# Varying a minibinder against gamma-glutamylcyclotransferase

The target is gamma-glutamylcyclotransferase from Yersiniaceae.

Target sequence: MSDTSRTYLFAYGSCMNQKSLDNTLGCASHPYFVGPGILKNHRLMFNYPSLNEPVCCANIIPMMGKSVQGAIYHLPAELLKKVDQREGVSLQRYKRQRVWVTLQDGQKIIADTYFAQVTQPTEALPSPRYRQLLLEGAHDAGVTDDYKLNLIRHLARLHPRNTNDALPVPSSI

Starting minibinder sequence: LARLRKLARTLKHLLELITKELKKLEPGSPEWEQTMKMYNDVLAQLKNVQARIAKKIAAGDDSDNDDDPDP

Predicted starting complex, target first:
């Protein structure tokens, strides 16, 4: 009973936004927030395609020499199941995987994070709402100002997904 | 109200970062134009948030209810 497991969550997308995460959890996320974390040898991408809009959402891919910053939460495993629901794990949209994350003090921990299972080769601009959640969330997470600038530059290079170039991306692949 | 004020501070901080980046770029370059587009997008968001704050103040509404931009 007293051994209710807690797990670390590394959030790099809209779940960095504490208001958005609170809505997912049905409770305040702030008590579980540990601080910013760094996922080494990965790169942030916007290549998870939406089915209903010409937009993409955040993903991460392995890439030597690149890093992703995000929010670390240390929360009960049952709350993590609510994040699984948001990320569509049972529908094979994202897969939860364990990764090594470096904390502010240099300590390495194992955290759960999410990898998109269906991607497109060309990145596309997220919706205005998603971009707002992401930029506010990066500030909430306490990532570095340089990372925020790099995120802004990354988003500025992206284009809306062209509907004439539409490739079917069914939710059931 | 307090949540909207926090968002406004965050957006102002982002504008400061974007302005710093703009000063490093050659005006009219492709990089400058894309960065300027981001500046204008964040500024539009800030103006929207400031208008929502002003509306709540004028109505005497100190709550964070029903003006949440998150769906």
């Amino acid at each position: 009973m007293s051994d209710t497991s807690r797990t670390y969550l590394f959030a790099y997308g809209s779940c960095m936004n504490q208001k958005s995460l609170d809505n997912t959890l049905g409770c305040a996320s702030h008590p579980y927030f540990v601080g910013p974390g760094i996922l080494k040898n990965h790169r942030l991408m916007f290549n998870y395609p939406s089915l209903n809009e010409p937009v993409c959402c955040a993903n991460i891919i392995p890439m030597m020499g690149k890093s992703v910053q995000g929010a670390i939460y240390h929360l009960p495993a049952e709350l993590l199941k609510k994040v699984d629901q948001r990320e569509g794990v049972s529908l094979q949209r994202y897969k939860r995987q364990r990764v090594w994350v470096t904390l502010q003090d240099g300590q390495k921990i194992i955290a759960d994070t999410y990898f998109a299972q269906v991607t497109q080769p060309t990145e596309a601009l997220p919706s205005p709402r998603y971009r707002q959640l992401l930029l506010e969330g990066a500030h909430d997470a306490g990532v570095t100002d340089d990372y925020k600038l790099n995120l802004i530059r990354h988003l500025a290079r992206l284009h809306p997904r062209n509907t004439n170039d539409a490739l079917p991306v069914p939710s059931s692949i | 109200l307090a949540r909207l004020r926090k968002l406004a501070r965050t957006l102002k901080h982002l504008l400061e970062l974007i302005t710093k980046e703009l000063k490093k770029l050659e005006p009219g370059s492709p990089e400058w134009e894309q960065t300027m587009k981001m500046y204008n997008d964040v500024l539009a968001q800030l103006k929207n948030v400031q208008a929502r704050i002003a509306k709540k103040i004028a109505a005497g509404d100190d709550s964070d209810n029903d003006d949440d931009p998150d769906p």

All structures and binding effects here are predictions from modelled interfaces, not measurements.

## Round 1: Met38 to Tyr

In the predictions, changing the binder's Met38 to Tyr appears to compromise binding. Met38, on the second helix, rests against the target's Ile152, Leu155 and Ala156. A flexible methionine can adapt to such a nonpolar patch, whereas a rigid aromatic ring may not fit. The variant cannot be placed reliably on the target, so this is only an inference. The starting design remains the current lead.

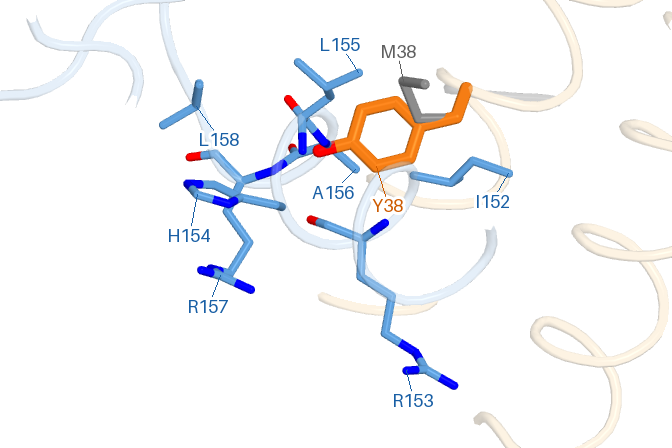
Met38 (gray) to Tyr (orange), overlaid on the earlier design's pose, with target residues including Ile152, Leu155 and Ala156 in blue. Each close-up shows one of several predicted models, with close polar atoms joined by dashes; the text follows the consensus of the predictions, so the two can differ.

## Round 2: Thr10 to Gln

Against the current lead, Thr10 to Gln is predicted to bind much more weakly. Thr10, on the binder's first helix, touches the target's His139. Glutamine is longer and may be hard to accommodate there, but the variant has no dependable pose in which to check. Threonine stays.

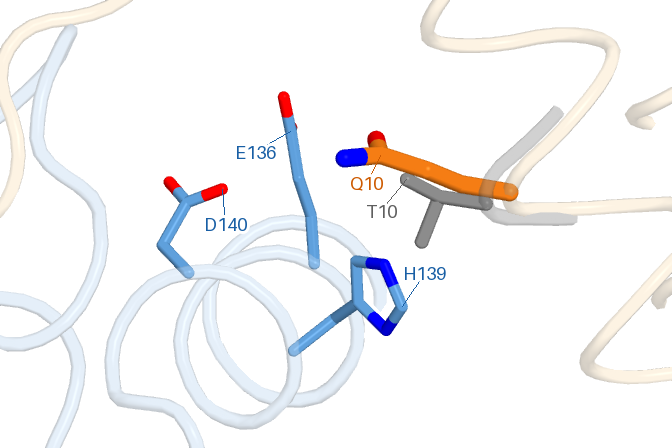
Thr10 to Gln, overlaid on the earlier pose beside target Glu136, His139 and Asp140.

## Round 3: Leu11 to Lys

Grafting Leu11 to Lys onto the current lead greatly improves its predicted grip. Leu11, on the first helix, has no lasting contact with the target, while lysine forms a salt bridge with the target's Glu136. Pairing opposite charges at a previously unengaged position plausibly contributes to the gain. This variant becomes the current lead.

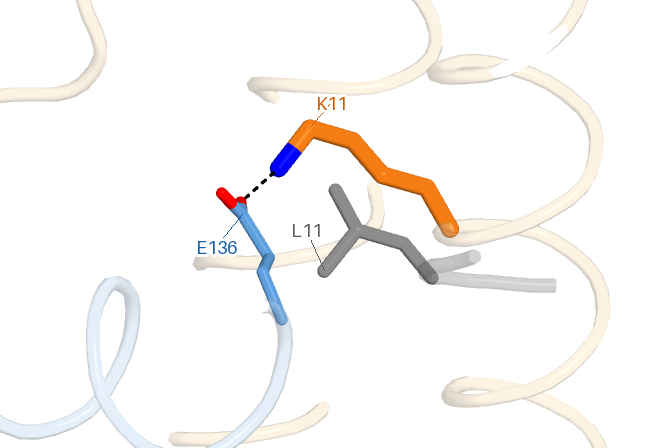
Leu11 to Lys, with target Glu136.

## Round 4: Lys11 to Met

Lys11 to Met is expected to weaken the complex severely. Methionine has similar reach but no charge, and it trades the bridge to target Glu136 for contact with target Gln132 and Leu135.

The binder also shifts. Its Lys6 now pairs with target Glu136 and Asp140, its His13 loses a hydrogen bond to target Asp145, and its Glu21 leaves target Ile152 and Arg153. The penalty may reflect this rearrangement, so it cannot be assigned to the missing charge alone. Lys11 is kept.

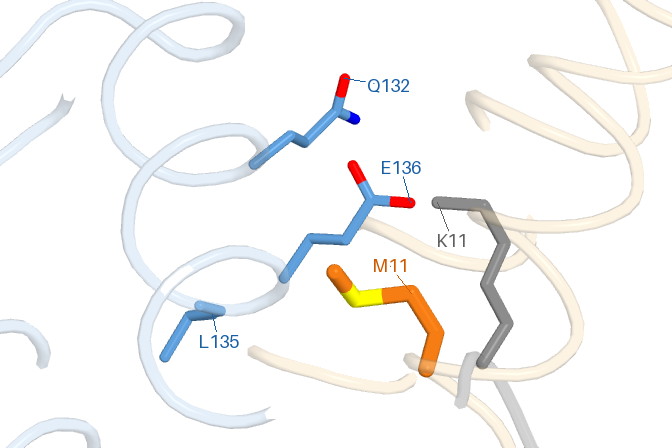
Lys11 to Met, with target Gln132, Leu135 and Glu136.

## Round 5: Leu17 to Asp

As modelled, Leu17 to Asp appears to compromise binding badly. Leu17, on the first helix, lies against the target's Asp145, Lys148 and Leu149. Aspartate still touches Leu149 and forms a salt bridge with Lys148, but binder His13 loses its hydrogen bond to target Asp145, and binder Ile18 parts from target Ile152. Stripping water from a charged group is costly, and the new bridge probably cannot repay both that cost and the lost nonpolar surface. Leucine stays.

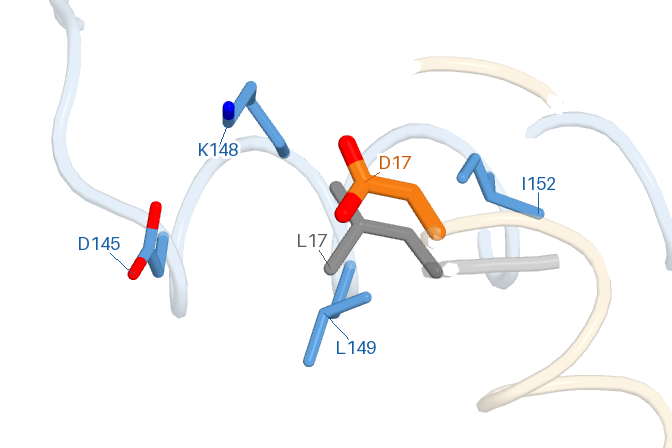
Leu17 to Asp, with target Asp145, Lys148, Leu149 and Ile152.

## Round 6: Leu7 to Ser

Compared with the current lead, Leu7 to Ser gives stronger predicted binding. Leu7, early in the first helix, only grazes the target's Glu136, and serine makes no persistent contact. Elsewhere, Asp70 in the binder's tail gains a hydrogen bond to target Gln132. A small polar residue may suit a position where leucine has little to cover, though the local contacts do not explain the gain. Ser7 joins Lys11 in the current lead.

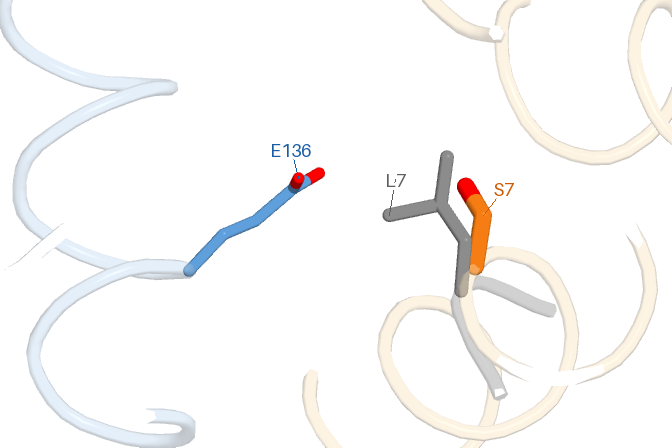
Leu7 to Ser, with target Glu136.

## Round 7: Glu21 to His

Introducing Glu21 to His leaves the predicted grip essentially unchanged. Glu21, on the first helix, leans on the target's Ile152 and Arg153 and forms a salt bridge with the arginine. Histidine touches both without the bridge, while binder Glu31 gains contact with target Ala156 and a salt bridge to target Arg157. Either the original bridge is worth little or the new contacts compensate. The substitution is not carried forward.

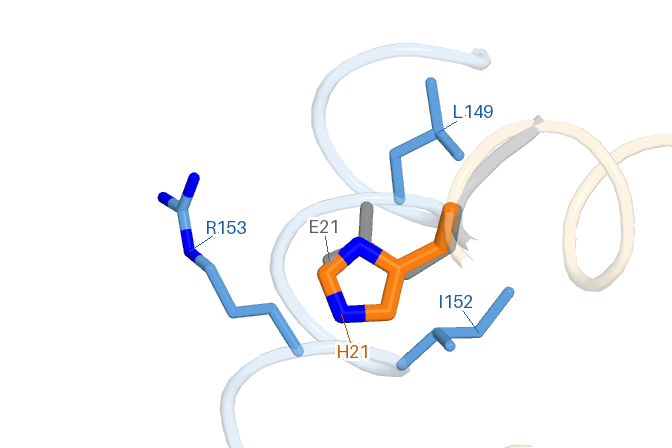
Glu21 to His, with target Leu149, Ile152 and Arg153.

## Round 8: Leu14 to Phe

Leu14 to Phe is expected to make the complex far weaker. Leu14, midway along the first helix, meets the target's Leu135 and Glu136. Phenylalanine spreads across target Leu135, His139, Lys148 and Ile152, but the binder's His13 and Asp70 lose their hydrogen bonds to target Asp145 and Gln132, respectively. The ring may be too bulky to let its neighbours settle, even as it reaches more of the target itself. Leu14 is retained.

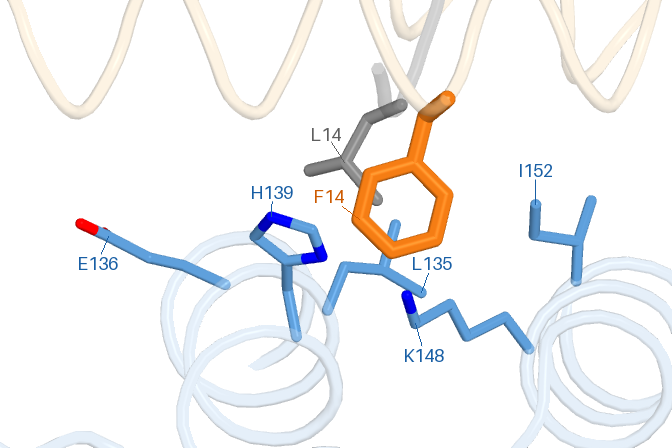
Leu14 to Phe, with target Leu135, Glu136, His139, Lys148 and Ile152.

## Round 9: Asp68 to Gly

In the calculations, Asp68 to Gly appears to be neutral. Asp68, in the binder's tail loop, only brushes the target's Lys19. Glycine hydrogen-bonds to that lysine through its backbone, while binder Asp70 loses its bond to target Gln132. The acidic side chain therefore seems dispensable, and the current lead is unchanged.

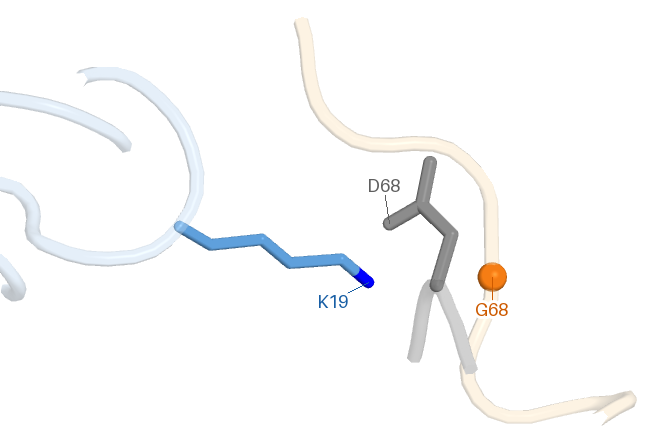
Asp68 to Gly, with target Lys19.

## Round 10: Gln34 to Trp

Set against the current lead, Gln34 to Trp is much weaker in predicted binding. Gln34, on the second helix, touches the target's Ala156. Tryptophan keeps that contact and extends to target Leu125, Arg131, Leu155 and His159. However, binder Met38, one turn away, loses target Ala156, and binder Asp70 loses its bond to target Gln132. The large indole may crowd a patch that methionine already serves. Glutamine stays.

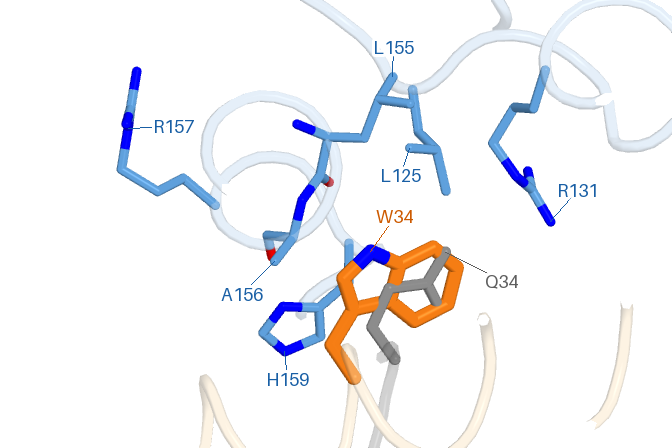
Gln34 to Trp, with target residues including Leu125, Arg131, Leu155, Ala156 and His159.

## Round 11: Thr10 to Ser

Putting Thr10 to Ser into the current lead sharply loosens its modelled grip. Threonine here contacts the target's Glu136 and His139, whereas serine keeps only His139. Binder His13 also loses its contact with target His139 and its hydrogen bond to target Lys148. Serine retains the hydroxyl but lacks threonine's methyl group, suggesting that this small piece of nonpolar bulk helps seat the helix. Thr10 is kept.

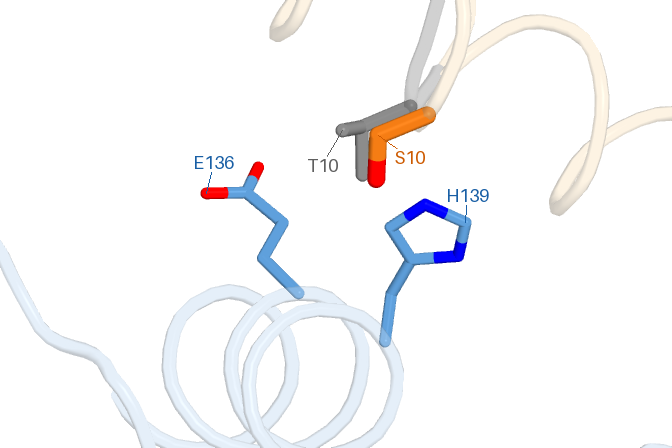
Thr10 to Ser, with target Glu136 and His139.

## Round 12: Glu21 to Val

Glu21 to Val is expected to strengthen the complex. Valine gives up the salt bridge to the target's Arg153 but still nestles against that residue and target Ile152. Elsewhere, binder Glu31 gains contact with target Arg157, and binder Leu17 loses contact with target Asp145. Isoleucine and the hydrocarbon stem of arginine offer a nonpolar surface, which may suit valine better than a charged partner. Val21 enters the current lead alongside Ser7 and Lys11.

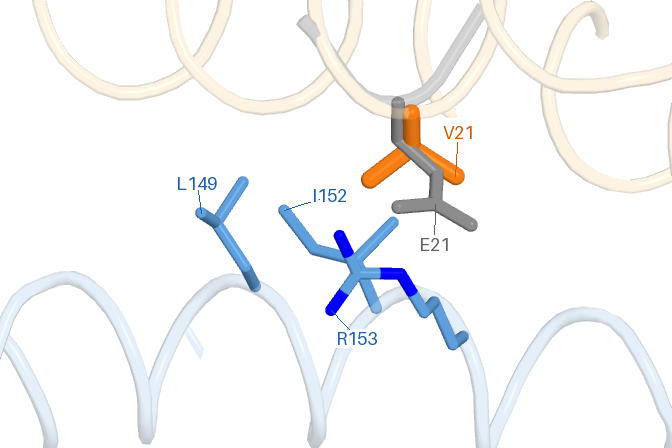
Glu21 to Val, with target Leu149, Ile152 and Arg153.

## Round 13: Lys11 to Leu

By prediction, Lys11 to Leu appears to make little difference to binding. Leucine replaces the salt bridge with simple contact against the target's Glu136. Binder Leu17 regains target Asp145, while binder Lys20 and Gln45 let go of target Leu149 and Gln132, respectively.

This reverses round 3 without undoing its large gain. Positions 7 and 21 have changed since then, and leucine now reaches the target, so lysine's advantage may depend on its surroundings. The contacts do not settle the matter. The current lead keeps Lys11.

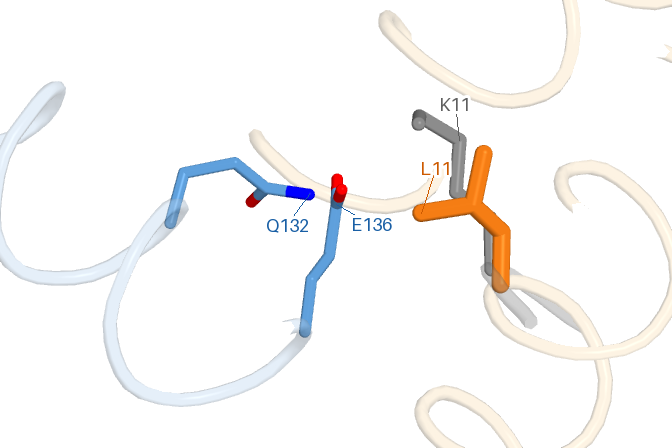
Lys11 to Leu, with target Gln132 and Glu136.

## Round 14: Thr10 to Val

Thr10 to Val and the current lead are about equivalent in predicted binding. Valine has nearly the shape of threonine, with a methyl in place of the hydroxyl, and preserves the contacts with target Glu136 and His139. Taken with the glutamine and serine results, this suggests that a compact, beta-branched shape matters more here than hydrogen bonding. Threonine remains in place.

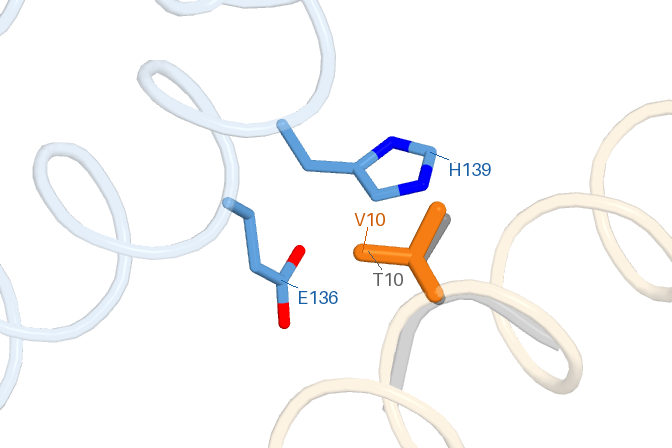
Thr10 to Val, with target Glu136 and His139.

## Round 15: Gln45 to Met

Grafting Gln45 to Met onto the current lead leaves its computed grip about the same. Gln45, on the second helix, touches and hydrogen-bonds to the target's Gln132. Methionine keeps the contact without the bond, and binder Asp70 loses its own bond to that residue. These bonds may add little because water can satisfy the same groups. The substitution is not adopted.

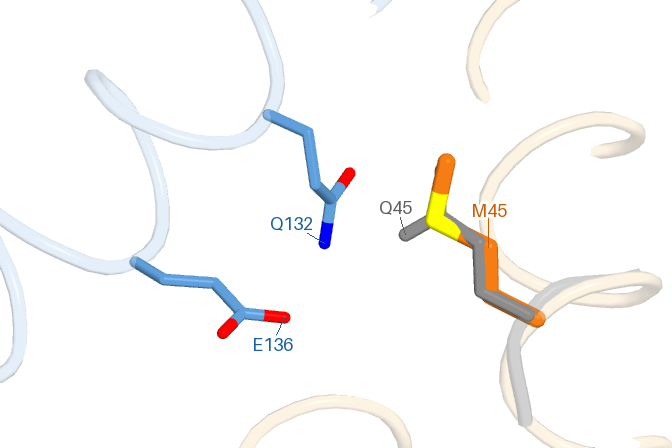
Gln45 to Met, with target Gln132 and Glu136.

## Round 16: Val21 to Lys

Val21 to Lys is expected to weaken the complex greatly. Valine sits against the target's Ile152 and Arg153, with binder Lys24 already close to that arginine. Another positive charge could add repulsion while removing a compact nonpolar contact. No reliable pose emerges for the variant, so the explanation is tentative. Val21 stays.

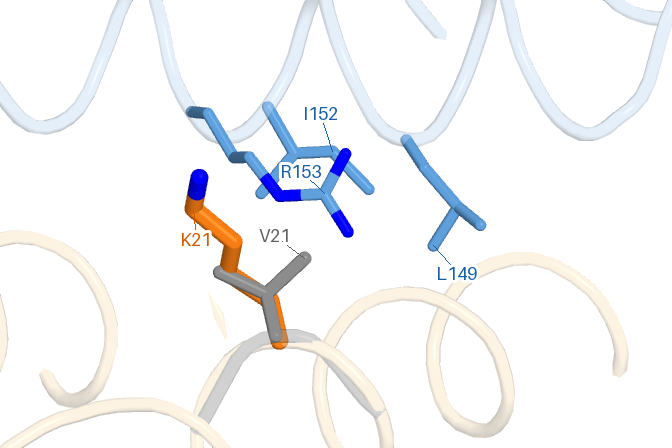
Val21 to Lys, overlaid on the earlier pose beside target Leu149, Ile152 and Arg153.

## Round 17: Glu31 to Lys

In the models, Glu31 to Lys appears to compromise binding. Glu31, on the second helix, contacts the target's Ala156 and Arg157. Lysine keeps only the arginine contact, and binder Asp70 loses its bond to target Gln132. Replacing a negative charge with a positive one beside arginine is a likely cause of the decline. Glutamate is retained.

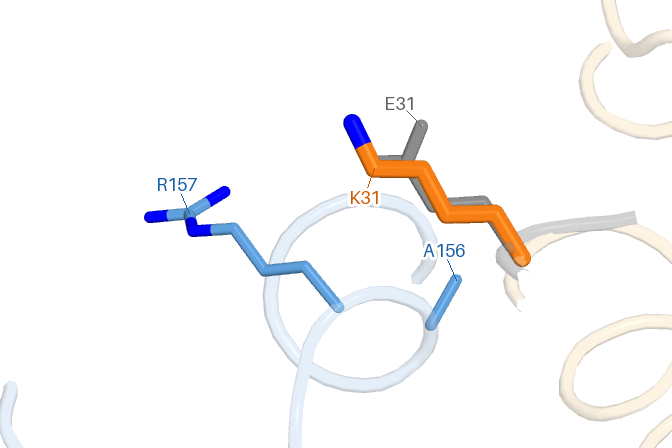
Glu31 to Lys, with target Ala156 and Arg157.

## The final design

The best design overall is the one from round 12, which carries Leu7 to Ser, Leu11 to Lys and Glu21 to Val. It is predicted to bind far better than the start, and its interface is modelled with confidence.

Final sequence: LARLRKSARTKKHLLELITKVLKKLEPGSPEWEQTMKMYNDVLAQLKNVQARIAKKIAAGDDSDNDDDPDP

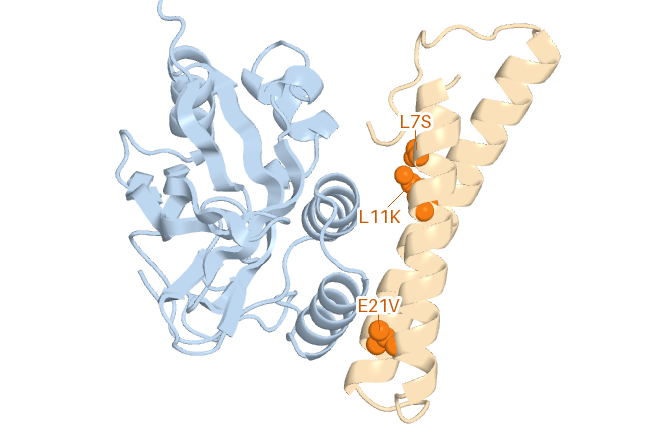
The final complex, with the target pale blue, the binder pale orange and the side chains that differ from the start as orange spheres.

## What this target wants from a binder

The predictions favor compact, mostly nonpolar side chains along the binder's first helix. These are threonine or valine at position 10 against target Glu136 and His139, leucine at 14 against target Leu135, leucine at 17 against target Lys148 and Leu149, and valine at 21 against target Ile152 and Arg153. Serine is preferred to leucine at 7. Lysine at 11 pairs with target Glu136, although leucine does about as well in the final background.

On the binder's second helix, they favor keeping Met38 and Gln34 near target Ala156, and Glu31 beside target Arg157. Binder His13, Ile18 and Asp41 also engage the target, but their preferences are untested. Binder positions 45 and 68 tolerate the substitutions tried.

The predictions argue against the aromatic replacements tried at 14, 34 and 38, glutamine or serine at 10, methionine at 11, aspartate at 17, and lysine at 21 or 31, where it would face a target arginine. Across this surface, they tend to favor a side chain that fits and preserves its neighbours' contacts over one that simply touches more of the target.